# Mutations in a nanobody against a tetratricopeptide repeat protein

The target is a tetratricopeptide repeat-containing protein from Bilateria, or possibly one domain of it.

Target sequence: MEGKELKATLKLARDAIRAKEYKETLKHCKSILKHDKSNYNALVFVGVAAEGLEQPEQAIAAYRKATDIAPEQGLAWQGLCSFYEKADKEAYKADLAMVYEKLMHLCSE

Starting nanobody (VHH) sequence: EVQLVESGGGLVQTGDSLRLSCAASGSDFDIPAMAWFRQAPGKQRELVARVFSNGSTYYADFAKVRFTISRDTAKQTVYLQMSSLRPEDTAVYYCAVFGRIDSYWGQGTQVTVSS

The two are predicted to dock like this:
Amino acid sequence: MEGKELKATLKLARDAIRAKEYKETLKHCKSILKHDKSNYNALVFVGVAAEGLEQPEQAIAAYRKATDIAPEQGLAWQGLCSFYEKADKEAYKADLAMVYEKLMHLCSE
Amino acid sequence: EVQLVESGGGLVQTGDSLRLSCAASGSDFDIPAMAWFRQAPGKQRELVARVFSNGSTYYADFAKVRFTISRDTAKQTVYLQMSSLRPEDTAVYYCAVFGRIDSYWGQGTQVTVSS
Repeated sequence: MEGKELKATLKLARDAIRAKEYKETLKHCKSILKHDKSNYNALVFVGVAAEGLEQPEQAIAAYRKATDIAPEQGLAWQGLCSFYEKADKEAYKADLAMVYEKLMHLCSE
Repeated sequence: EVQLVESGGGLVQTGDSLRLSCAASGSDFDIPAMAWFRQAPGKQRELVARVFSNGSTYYADFAKVRFTISRDTAKQTVYLQMSSLRPEDTAVYYCAVFGRIDSYWGQGTQVTVSS
């Protein structure tokens, strides 16, 4: 899956997120990740959908994998930030400090 | 889809204050973070300040004392109050809105600080 098909499937996943159809989102993301397991946007979308399905461990895992693949891109770091702040700011204090530092260093992007 | 309209830039003198505004319009989405960036001639774009949906703020070192970021959630508007402006603050200032799955950028507003 490349080029035009990839763009279309990413758009379907994004549209599903906007409609809060998180199971449908994951279906599209799994299709992408089957052919490109390191697709940054698909991993971010998995994180968002997993949050919507109240699956925090899957959400964190997806965001973290996205940050490993493209540490210079901000969406995954922002996803981690928002997740940690909503869940328990004190329990994730060290993780939040690291994420805030990363977000500040991404100013050149 | 979100559209950003920046305003408030201009030519000012060293020591002056200036307030930048950026209004987000379009779909009524939850916007987790809004930010100001700047880019001076020949330099990379850099973060000035960021404000998160929970009200937390973060400033670049050069901005911590002289600049204040705030947001009006009802208007989906972010502000940058700049005081004690210096010639090195001369740059194009960009508003950015960070959604959950996309980021949006304004076209920029020029701030020029003369001696």

All structures and effects described here come from a predictive model, not from measurement, and real binding may differ.

## 1. I101→F

The starting nanobody is the first working design. I101→F changes a CDR3 residue that lies against target R14, I17 and F45. The result is a large predicted loss. The model cannot place the mutant reliably, perhaps because the rigid ring is too bulky for the space isoleucine fills. I101 stays.

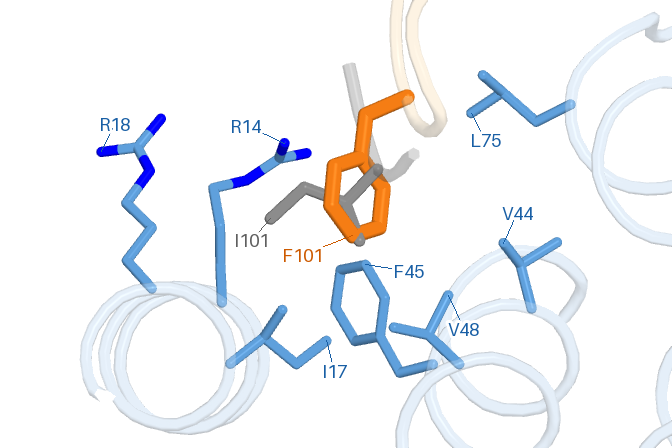
I101→F, with the old side chain in gray, the new one in orange and target residues, including R14, I17 and F45, in blue. Dashes in these pictures mark polar contacts in a single prediction; a bond that most other predictions lack is treated as absent in the text.

## 2. G99→R

G99→R adds a long, charged side chain to CDR3, where glycine only grazes target L75 and Q78. It is predicted to impair binding and is dropped. No dependable bound structure emerges; the loop may need glycine's small size or backbone freedom.

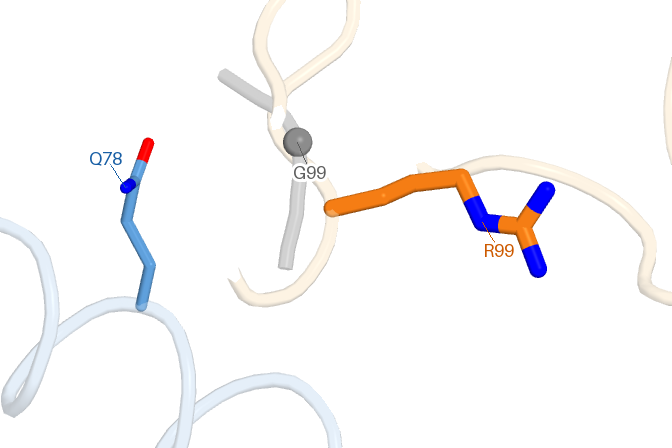
G99→R beside target Q78.

## 3. S103→N

Binder S103, in CDR3, makes marginal contact with target L75. S103→N brings a predicted gain and enters the working design. The asparagine hydrogen-bonds to target Q78, and binder I101 picks up target R18. Meanwhile, binder D102 loses its salt bridges to target R14 and R18, and binder Y58 leaves target Y100. The amide's longer reach, with the accompanying rearrangement, apparently outweighs these losses.

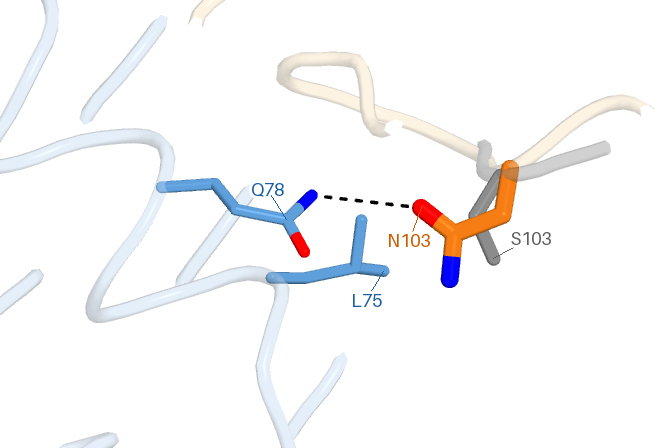
S103→N with target L75 and Q78.

## 4. R100→H

R100→H shortens a CDR3 residue that contacts target V48 and S82 and forms a salt bridge with E51, although it sits near the like charge of K86. The mutation is predicted to impair binding severely, so R100 remains. The mutant's placement is uncertain. Histidine is mostly uncharged and probably cannot replace the salt bridge, on which the interface may depend at this stage.

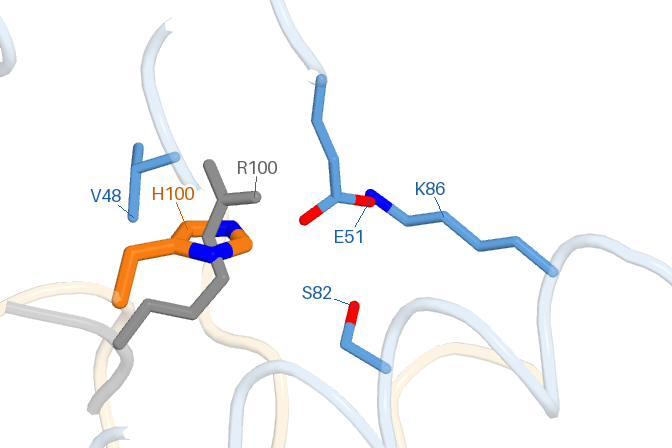
R100→H among target V48, E51, S82 and K86.

## 5. S53→Y

In CDR2, S53→Y replaces a serine that hydrogen-bonds to target E85. A large predicted gain follows, and the mutation is carried forward. The tyrosine itself only brushes E85, but neighboring binder N54 now rests against that residue. These contacts do not explain so large an effect; the bulkier side chain may help shape the loop.

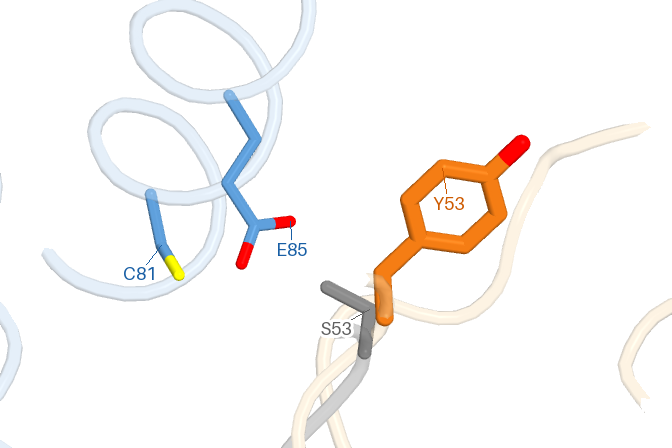
S53→Y near target C81 and E85.

## 6. R50→L and Y58→N

This design pairs R50→L with Y58→N, both in CDR2. The arginine hydrogen-bonds to the backbone of target L103 and touches C107, while the tyrosine lies on target M104. Together the mutations are predicted to improve binding greatly, and both join the working design.

Binder L50 fits against target L103 and C107, and N58 keeps the M104 contact. Binder L47 and S56 gain contacts with target M104 and Y100, respectively. Leucine plausibly suits this hydrophobic patch better than a charged group that must shed water, but neither mutation can be credited alone.

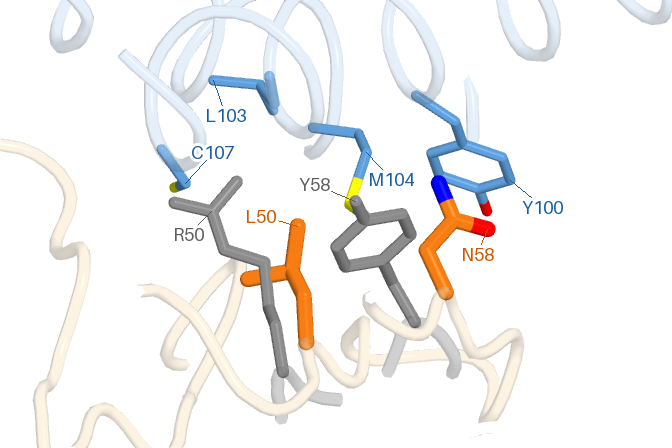
R50→L and Y58→N facing target Y100, L103, M104 and C107.

## 7. P32→H

P32→H replaces a CDR1 proline that rests on target Q78. The predicted loss is large, and proline is retained. Histidine reaches both Q78 and S82 of the target, but binder F29 loses target I17, and binder E1 loses its salt bridge to target R18. Binder R100 gains target V48 while giving up E51. The larger residue seems to disturb contacts well beyond its own.

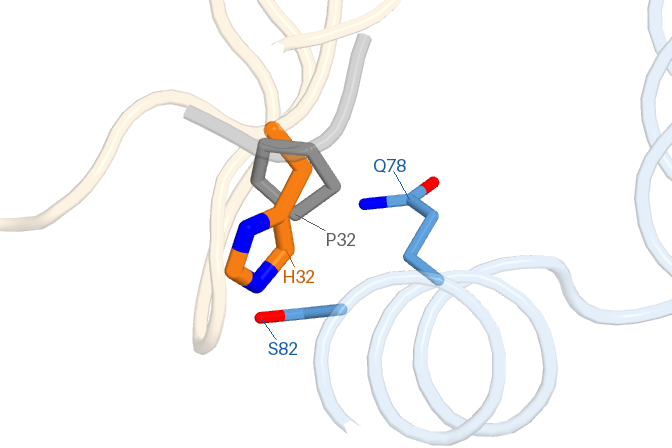
P32→H with target Q78 and S82.

## 8. I101→N

I101→N puts a polar amide in CDR3, where isoleucine now contacts target R14, I17, R18, F45 and V48. It is predicted to impair binding sharply and is discarded. Of those partners, asparagine keeps only F45. Taken with design 1, this suggests that the site needs both hydrophobicity and a shape close to isoleucine's.

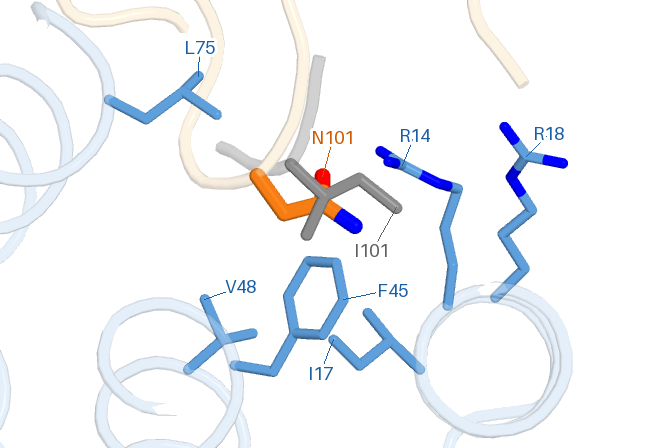
I101→N among target R14, I17, R18, F45 and V48.

## 9. Y53→I and R100→W

Y53→I in CDR2 is combined with R100→W in CDR3. The tyrosine skims target E85. The arginine, still near target K86, pairs with E51 and hydrogen-bonds to Y63 and S82. This design shows a large predicted loss, and neither mutation is kept. The model finds no convincing binding position. Tryptophan may crowd the site and break the polar network, though Y53→I could also contribute.

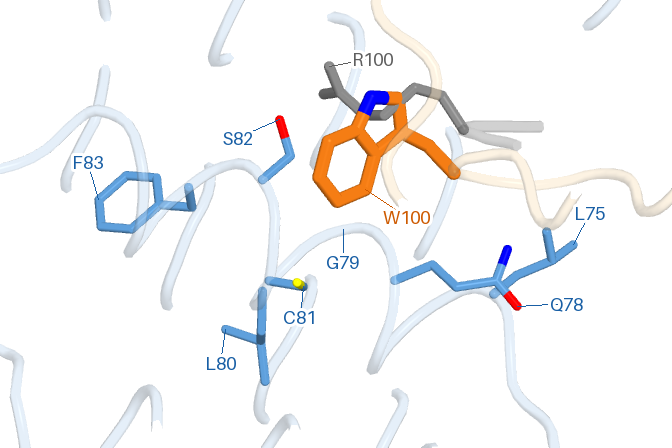
R100→W, overlaid on the earlier design's pose, with target residues including Q78, G79 and S82.

## 10. F98→P

F98→P removes a CDR3 ring that lies against target Q78 and C107. The outcome is a large predicted loss, leaving F98 in place. The complex is too uncertain for contacts to be read. Both the missing aromatic surface and proline's constraint on the backbone are plausible causes.

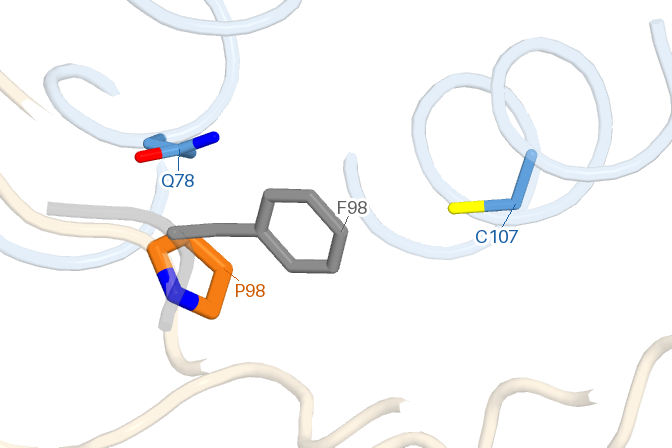
F98→P with target Q78 and C107.

## 11. N58→F and R100→H

N58→F changes the CDR2 residue touching target M104, and R100→H removes the CDR3 arginine bonded to target E51, Y63 and S82. Predicted binding is essentially unchanged, and the working design stands.

Binder F58 contacts target Y100 as well as M104. Binder H100 only lightly meets target V44, V48, L75, G79 and S82, and binder I101 loses V48. The contrast with design 4 suggests that F58 offsets a cost of histidine, or that the CDR2 mutations adopted since then make the arginine less necessary.

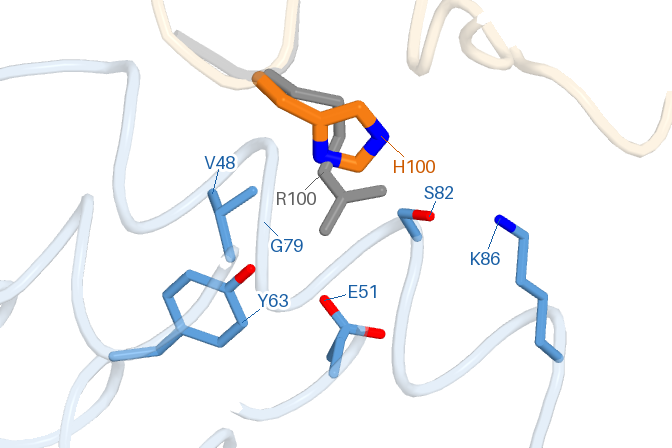
R100→H among target V48, E51, Y63, G79, S82 and K86.

## 12. F52→Y

F52→Y adds a hydroxyl to a CDR2 ring seated against target C81, Y100 and L103. There is no clear predicted gain or loss, so F52 stays. Tyrosine keeps Y100 and L103 and hydrogen-bonds to the Y100 backbone, but loses C81; binder L50 gains target M104. These changes may roughly cancel.

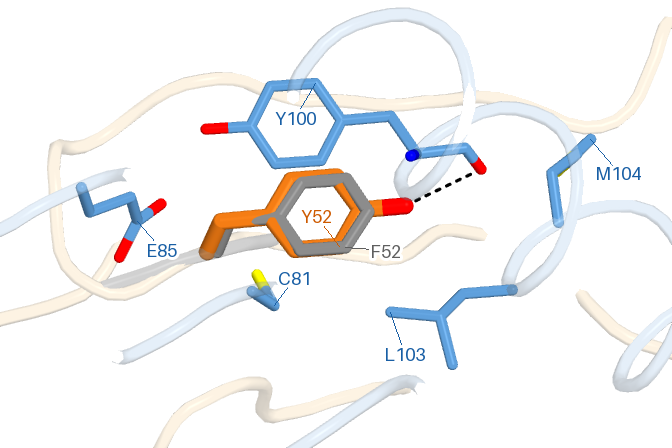
F52→Y with target residues including C81, Y100 and L103.

## 13. Y53→M

Y53→M replaces the CDR2 tyrosine that just reaches target E85. Predicted binding holds about level, and the mutation is not adopted. Methionine lies against target S82, which also gains a hydrogen bond from binder D30, and binder N54 makes a backbone hydrogen bond to target E85. The benefit in design 5 therefore seems not to require an aromatic ring.

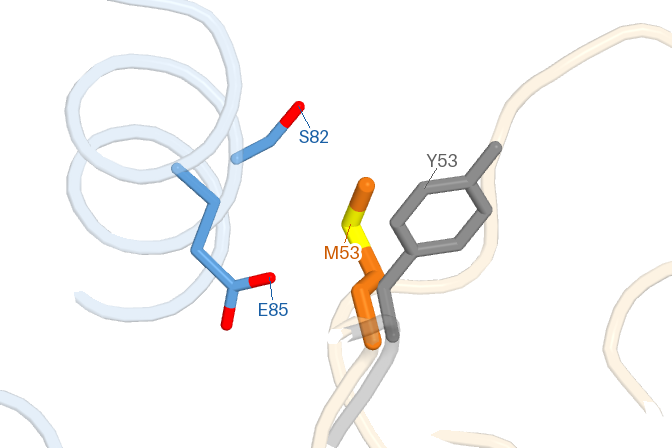
Y53→M near target S82 and E85.

## 14. L50→R and S56→T

In CDR2, L50→R restores the original arginine where leucine contacts target L103 and C107, and S56→T enlarges a residue touching target Y100. The pair is predicted to impair binding and is set aside.

Binder R50 regains its hydrogen bond to the target L103 backbone and contacts L103, M104 and C107, while T56 keeps target Y100. Binder F29 gains target V48, but binder L47 loses M104. As in design 6, the patch appears to prefer leucine, although a second mutation again prevents firm attribution.

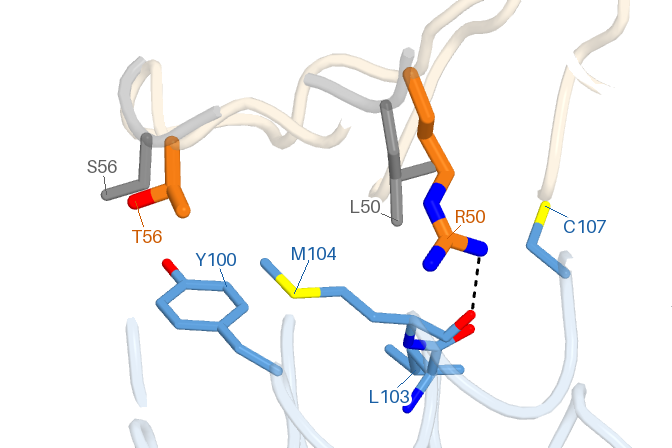
L50→R and S56→T facing target Y100, L103, M104 and C107.

## 15. Y53→S and F98→S

Y53→S and F98→S remove two binder rings, one at the edge of target E85 and the other against target Q78 and C107. The combination gives a large predicted loss and is rejected. No reliable complex is modelled. Reversing the gain of design 5 probably contributes, and the loss of F98 may add to it, consistent with design 10.

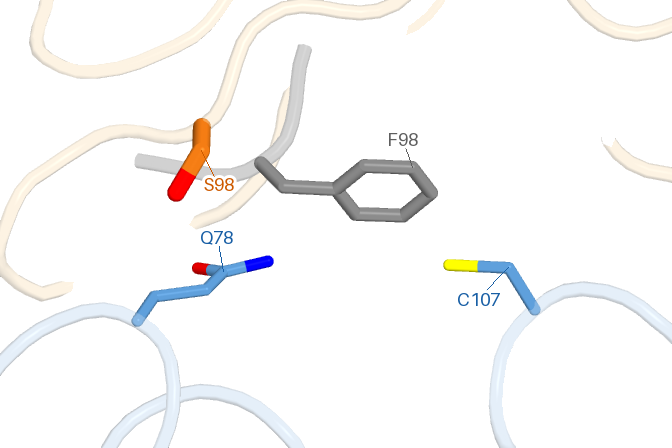
F98→S with target Q78 and C107.

## 16. N58→P

N58→P introduces proline at the CDR2 position touching target M104. The predicted effect is about neutral, and N58 is retained. Proline keeps M104, which binder L50 now also reaches. Binder N54 trades its hydrogen bond to target Y100 for a backbone one to E85, and binder D30 loses its salt bridge to target K86. With design 11, this suggests that position 58 tolerates varied side chains.

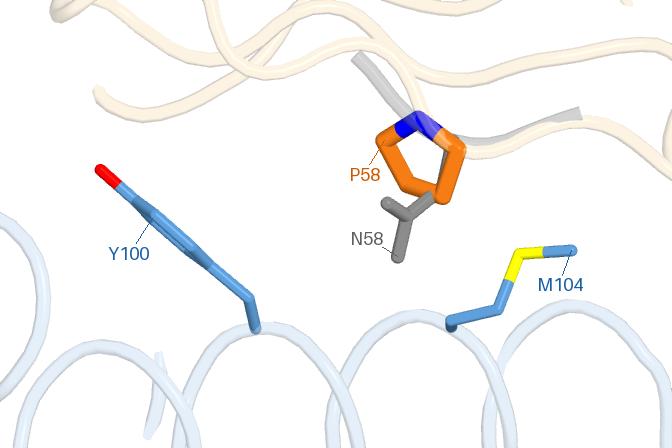
N58→P beside target Y100 and M104.

## The final design and what the target favors

Design 6 is the best overall. It carries R50→L, S53→Y, Y58→N and S103→N, and shows a large predicted gain over the starting nanobody, with a confidently modelled interface.

Final sequence: EVQLVESGGGLVQTGDSLRLSCAASGSDFDIPAMAWFRQAPGKQRELVALVFYNGSTNYADFAKVRFTISRDTAKQTVYLQMSSLRPEDTAVYYCAVFGRIDNYWGQGTQVTVSS

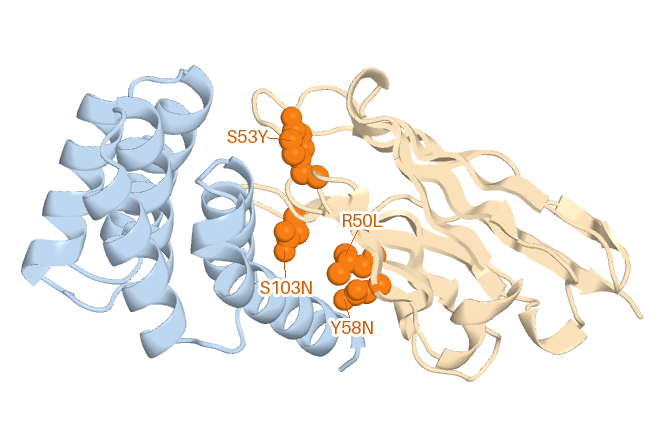
The final complex, with the target in pale blue, the binder in pale orange and the side chains that differ from the start as orange spheres.

On this mostly helical site, the predictions favor a closely fitted CDR3. It has isoleucine at 101 against target I17, F45 and V48, with phenylalanine at 98, glycine at 99 and a hydrogen-bonding asparagine at 103 around target Q78. Binder R100 supplies polar links to target E51, Y63 and S82, although histidine is tolerated in one combination. In CDR1, proline is preferred to histidine at 32.

In CDR2, the predictions favor a ring at 52 against target Y100 and L103, tyrosine or methionine at 53, and probably leucine at 50 against target L103 and C107. Position 58 is more permissive. They disfavor phenylalanine or asparagine at binder position 101, arginine at 99 and proline at 98. Serine at 98, tryptophan at 100 and arginine at 50 also look worth avoiding, though that evidence comes only from paired mutations.